The target is CmtR, a Cd(II)/Pb(II)-sensing metalloregulatory transcriptional regulator from Micrococcales.

Target sequence: MLTIASRLDVMNRLGRALADSTRSRIILTLLDHPAYPAELARDLDLTRPNVSNHLACLRDCGIVVSEPEGRRTRYEIADSHLAQALTTLVDATLAVDEDAPCIDPACSLPGCDAAGEGA

Starting minibinder sequence: SYEFELEGLKAKLEKRDGNYYADITVTDDKGKTRSVTYLLRNSENMSEETARIALFLFAAIFRYRFLNQ

This is the structural model for those sequences.
Amino acid sequence: MLTIASRLDVMNRLGRALADSTRSRIILTLLDHPAYPAELARDLDLTRPNVSNHLACLRDCGIVVSEPEGRRTRYEIADSHLAQALTTLVDATLAVDEDAPCIDPACSLPGCDAAGEGA
Amino acid sequence: SYEFELEGLKAKLEKRDGNYYADITVTDDKGKTRSVTYLLRNSENMSEETARIALFLFAAIFRYRFLNQ
């Protein structure tokens, strides 16, 4: 039973989280398999603190969950339905235009032919 | 079909010809409006729960981009 303001806050945080190119690369990796912060930092050529900050952002908005695993923390997409939905989002972007901005489906995707200003 | 509305945001999920489409409309503080429709690719066997999550994700990104341009 979320208030309207609370739901808008979730929407704002989620939109900001998903619009970031680095977090998108992290999400793409996690869609393929669970991963550890050190692995992500290495594979994506990012610093460990940078990856940790991005993972915290994704966890705070409900995109990922973490589980302690010995000395490491394993991250994965929070839910299988969410993983499928994120895959759909990625597929829509990639199928439209390889030269378009990778995370802005509203500007250049085939599904972006809706009526309205700027459409 | 499923839809939800927040301040300045209207989002609708509709199944057409076996696939889900996400219709999203955002209006800013000045009354400027922008709309988009996304095809949720390969959604013929997608559960409605998953499609609703996808609607929310598309809406969140589209809204963020529009309001922060």

Every structure and binding effect described here was computed by a structure prediction model, and none was measured.

## Candidate 1: T50I

The replacement T50I was predicted to boost binding. On the binder's helix, T50 had hydrogen-bonded to target H81 and rested against target H81, Q84 and A85. Isoleucine kept that packing, while binder E49 picked up a hydrogen bond to H81. A larger, nonpolar side chain probably fitted this patch better. The candidate became the baseline.

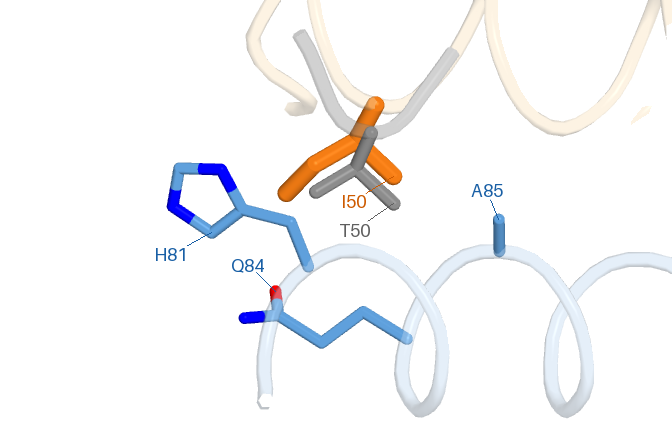
T50I beside target H81, Q84 and A85, with the old side chain in gray, the new one in orange and target residues in blue. Here and below, any dashes link polar atoms that lie close in one sampled model; only those that persist from model to model count as bonds in the text.

## Candidate 2: R41E

With R41E, predicted binding was essentially unchanged. The binder's loop arginine had touched target D91 and T93, hydrogen-bonding to the latter, whereas glutamate made no lasting contact. Those interactions apparently contributed little. The baseline kept R41.

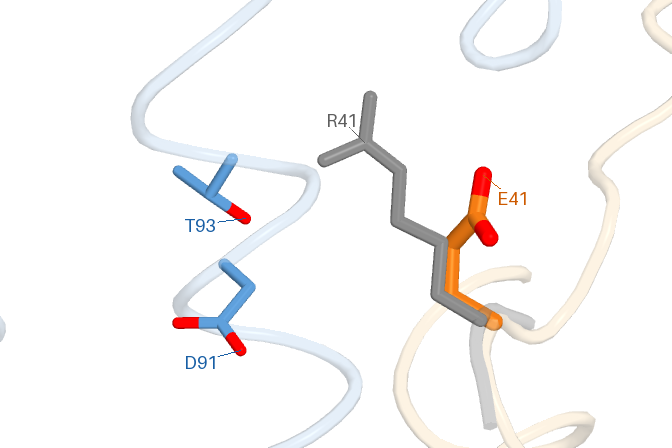
R41E with target D91 and T93.

## Candidate 3: E49N

E49N scored about level with the baseline. The shorter, uncharged asparagine gave up the hydrogen bond to target H81 and found no steady partner, suggesting that this bond was dispensable. E49 stayed.

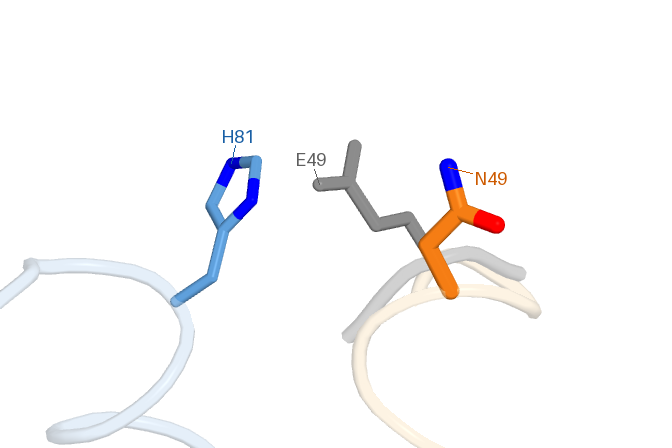
E49N near target H81.

## Candidate 4: A60S

The calculation was indifferent to A60S. Serine sat against target M11 and L14 as alanine had, and binder R63 gained a contact with M11. This spot in the binder's helix seemed to have room for a small hydroxyl, but the replacement was not adopted.

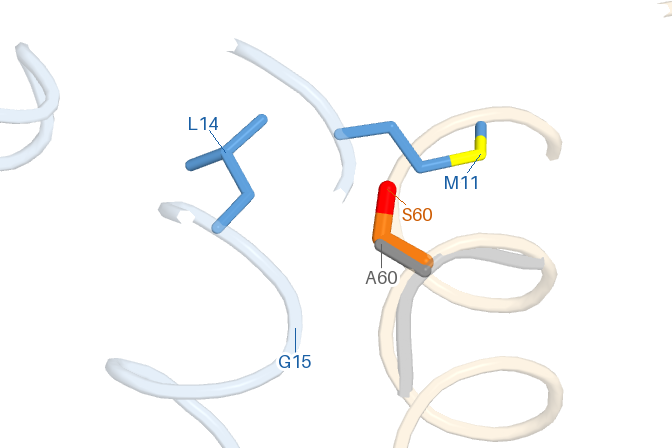
A60S facing target M11, L14 and G15.

## Candidate 5: L57E

L57E scored far below the baseline. From the middle of the binder's helix, leucine had reached into a hydrophobic patch formed by target L18, A85, L86 and L89. With glutamate, the model could not place the binder reliably, probably because burying a charge among nonpolar side chains is costly. L57 was retained.

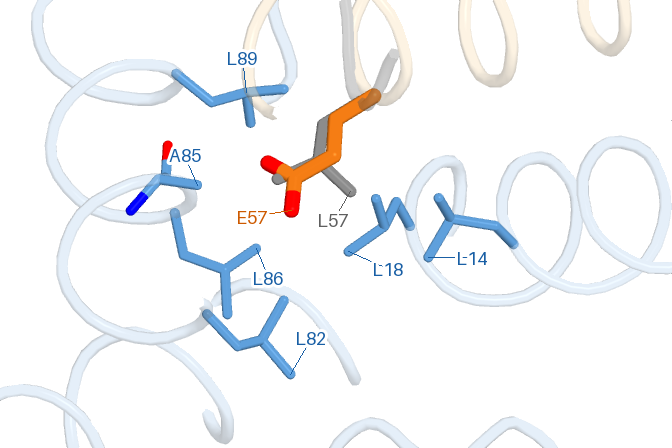
L57E among target L14, L18, L82, A85, L86 and L89.

## Candidate 6: M46H/E49L

Predicted binding was sharply reduced by M46H/E49L, and the pair was discarded. Binder M46, in a loop, had leaned on target T88, and binder E49 had bonded to target H81. The new complex was too uncertain to interpret. Since E49N had shed that bond harmlessly, suspicion fell on the loss of methionine's flexible packing or on leucine itself, though neither was tested alone.

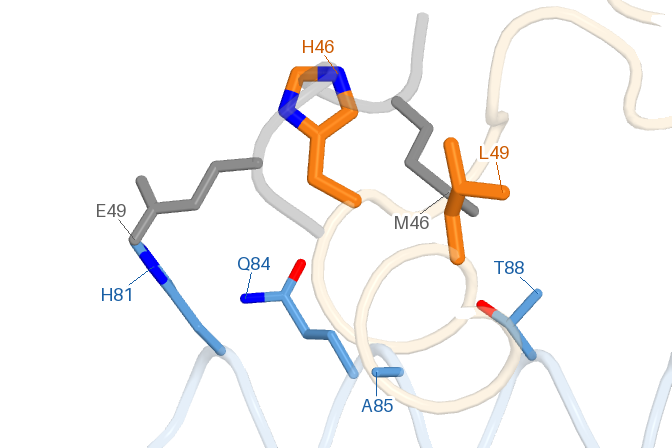
M46H/E49L laid onto the earlier design's pose, with target H81, Q84, A85 and T88.

## Candidate 7: S35D/A54M

The calculation strongly disfavored S35D/A54M. Binder S35, on a strand, had no steady contact with the target, while binder A54 lay against target A85 and T88. No trustworthy binding arrangement emerged. Methionine may have been too large for the space between the helices, although the aspartate could also have contributed. Neither was kept.

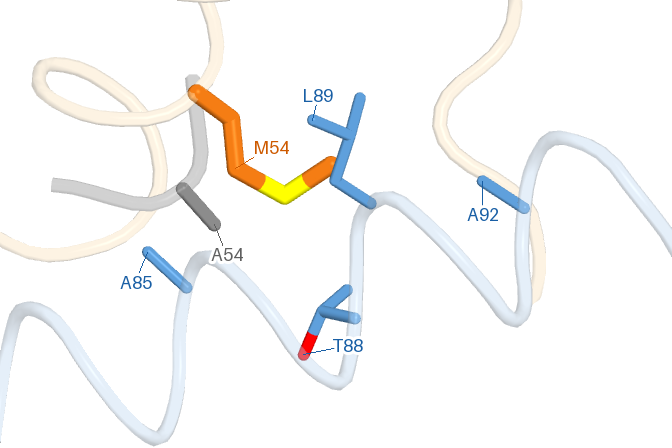
A54M with target A85, T88, L89 and A92.

## Candidate 8: E3S/D28N

E3S/D28N scored above the baseline and took its place. Both positions lay on binder strands and had no persistent contact with the target before or after, so the contacts did not explain the gain. Each replacement removed a negative charge, which may have suited the binder's fold or its electrostatics with the target.

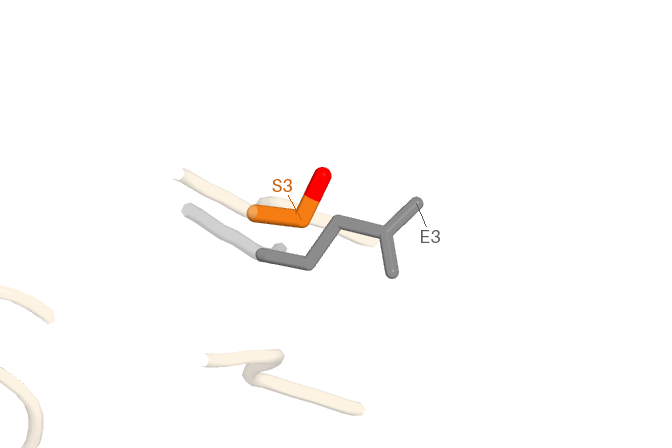
E3S, with no target residue close enough to be drawn.

## Candidate 9: F58M/R65W

Together, F58M/R65W were predicted to be neutral. In the binder's helix, F58 had touched target L89 and A92, and methionine held on to L89 alone. R65 had grazed target A19, tryptophan made no stable contact, and binder E7 newly met target L8. The aromatic ring at 58 seemed expendable, unless opposing effects canceled. The baseline stood.

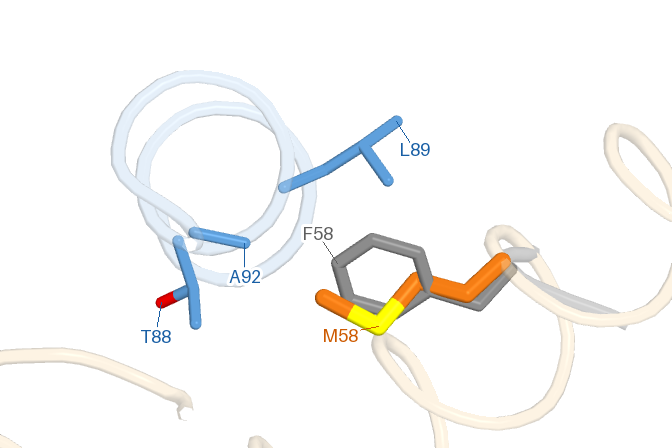
F58M beside target T88, L89 and A92.

## Candidate 10: R65V

R65V was predicted to diminish binding and was dropped. Like arginine, valine only brushed target A19, so the contacts offered no explanation. Valine is a relatively poor helix former and may have unsettled the end of the binder's helix.

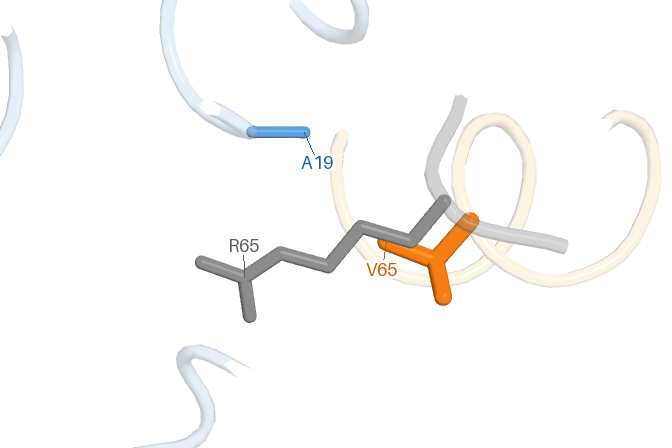
R65V near target A19.

## Candidate 11: R63Y

The replacement R63Y was predicted to be strongly deleterious. Binder R63 had hydrogen-bonded to target N12, whereas tyrosine pressed against target L8, M11 and N12 without that bond. The binder shifted, and its F56 lost touch with target V10. The new packing apparently could not make up for the lost polar interaction and the displacement. R63 remained.

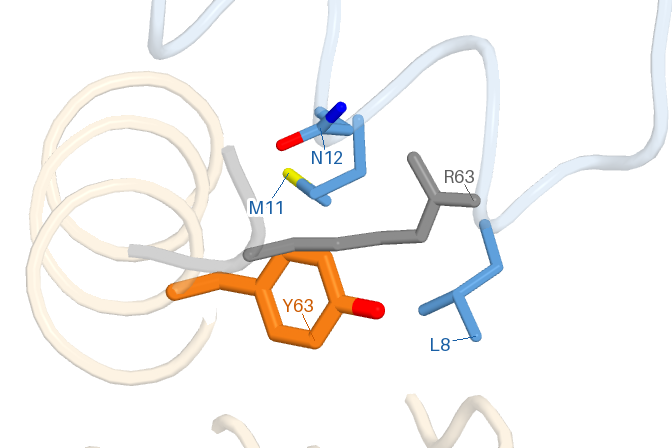
R63Y against target L8, M11 and N12.

## Candidate 12: S35N/Y38W

S35N/Y38W scored below the baseline and was set aside. Binder position 35 still made no steady contact. Along the same strand, Y38 had touched target L109, while tryptophan met target L94 instead. The bulkier ring may have fitted this edge less well, but its effect could not be separated from the asparagine's.

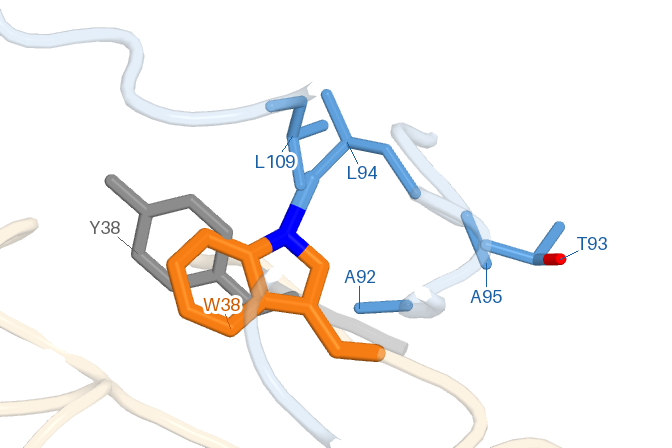
Y38W with target A92, T93, L94, A95 and L109.

## Candidate 13: S35L/A60L

For S35L/A60L, predicted binding was greatly reduced. Binder A60 had nestled against target M11 and L14, and the candidate had no dependable docked structure. Given that serine was tolerated at 60, leucine plausibly overfilled a tight space. Binder S35 had no steady target contact to lose, but replacing it might have affected the fold. The baseline was retained.

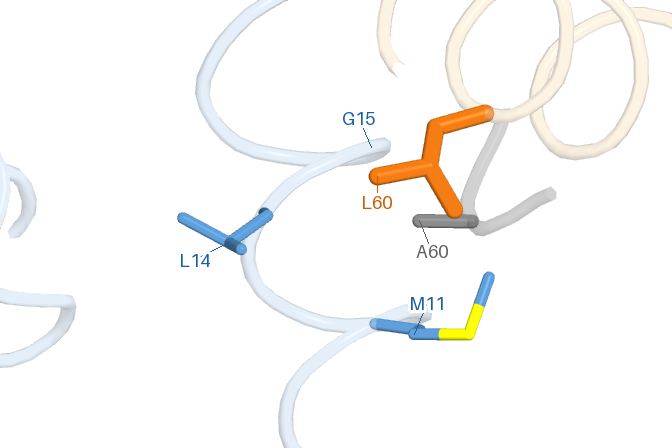
A60L facing target M11, L14 and G15.

## Candidate 14: F56E/R63H

F56E/R63H was heavily disfavored by the calculation, and neither replacement went forward. Binder F56 had covered target V10, M11 and L14, and binder R63 had bonded to target N12. Afterward, the binder's position was uncertain. A charge on that hydrophobic surface and histidine's shorter reach were each plausible causes.

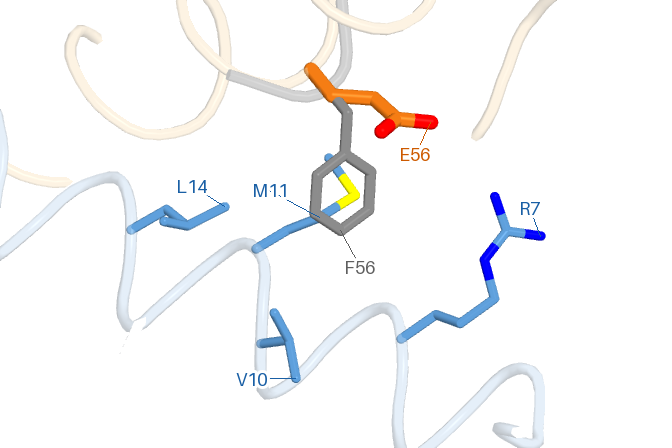
F56E with target R7, V10, M11 and L14.

## Candidate 15: R63L

R63L was predicted to be deleterious, though less so than R63Y. Leucine likewise exchanged the hydrogen bond to target N12 for packing against target L8, M11 and N12. Binder F56 again lost target V10, while binder E49 and I53 gained packing with target H81 and L82, respectively. Both single replacements suggested that arginine's polar tip mattered more than added packing, and R63 stayed.

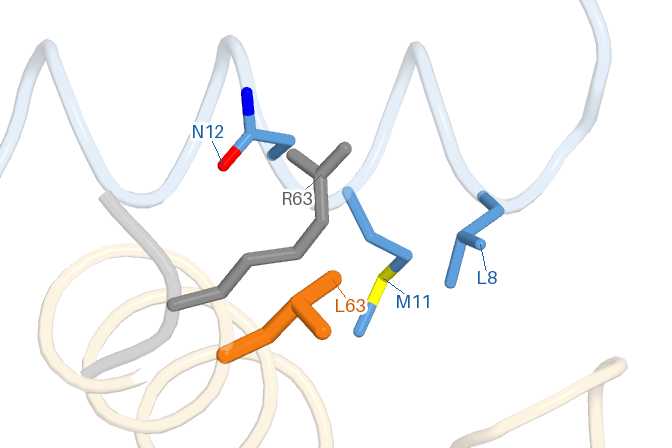
R63L against target L8, M11 and N12.

## Candidate 16: F58L/R65E

Predicted binding was improved by F58L/R65E, which became the baseline. Leucine kept the contact with target L89 and gave up A92, glutamate skimmed target A19 as arginine had, and binder E49 gained packing against target H81. A more compact side chain at 58 may have let the binder settle better, or the charge reversal at 65 may have helped. Neither replacement was isolated.

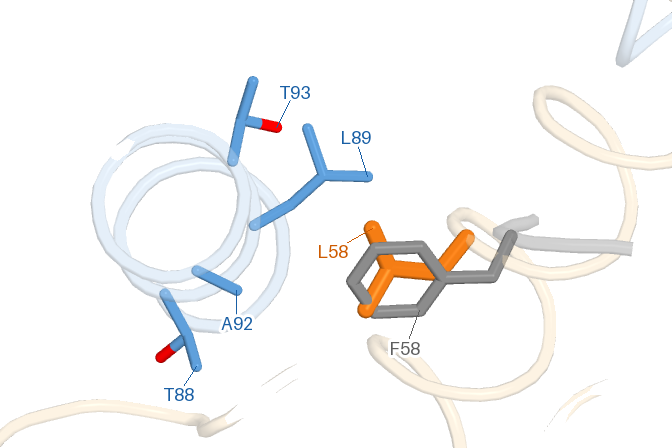
F58L beside target T88, L89, A92 and T93.

## Candidate 17: L9Y/L57E

L9Y/L57E scored far below the baseline and was not kept. Binder L9, on a strand, had touched target M11, and binder L57 had sat among target L18, A85, L86 and L89. The model found no convincing complex. L57E alone had done the same in an earlier baseline, so little could be learned about the tyrosine.

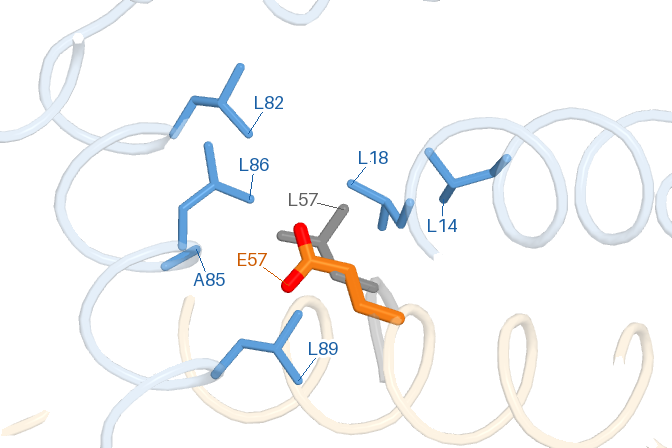
L57E with target L14, L18, L82, A85, L86 and L89.

## The overall best design

The best design was candidate 16, carrying E3S/D28N/T50I/F58L/R65E. It scored far above the starting binder, and its interface was predicted with confidence.

Final sequence: SYSFELEGLKAKLEKRDGNYYADITVTNDKGKTRSVTYLLRNSENMSEEIARIALFLLAAIFRYEFLNQ

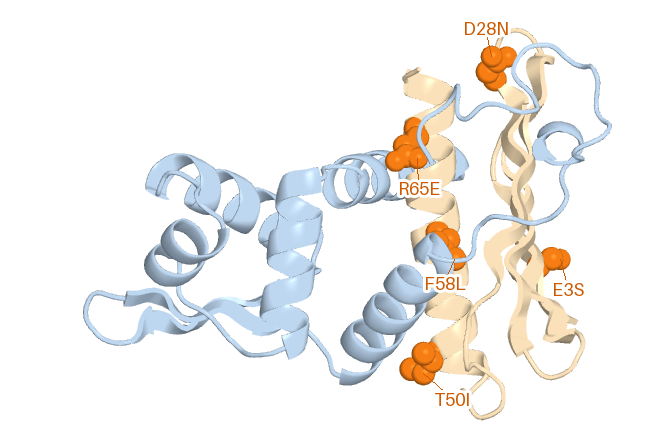
The final complex, with the target in pale blue, the binder in pale orange and the side chains that differ from the start as orange spheres.

## What this target wants

The predictions favored a largely hydrophobic binder helix laid across the target's M11–A19 and H81–L89 helical stretches. Binder L57 sat at the center, against target L18, A85, L86 and L89, and a charge there was strongly disfavored. Around it, binder F56 covered target M11 and L14, and L58 met target L89. At position 50, isoleucine was preferred to threonine beside target H81, Q84 and A85. Binder I53, I61 and Y64, along with strand residues F4 and L6, completed much of the surface but were never varied.

Small side chains looked safest at binder positions 54 and 60, although the larger ones were tried only alongside replacements of S35. Among polar contacts, the calculation favored keeping binder R63 bonded to target N12, while the hydrogen bonds from binder R41 and E49 appeared optional. The predictions argued against charges in the hydrophobic center, extra bulk where the helices meet closely, valine at binder position 65, and trading R63's hydrogen bond for more packing.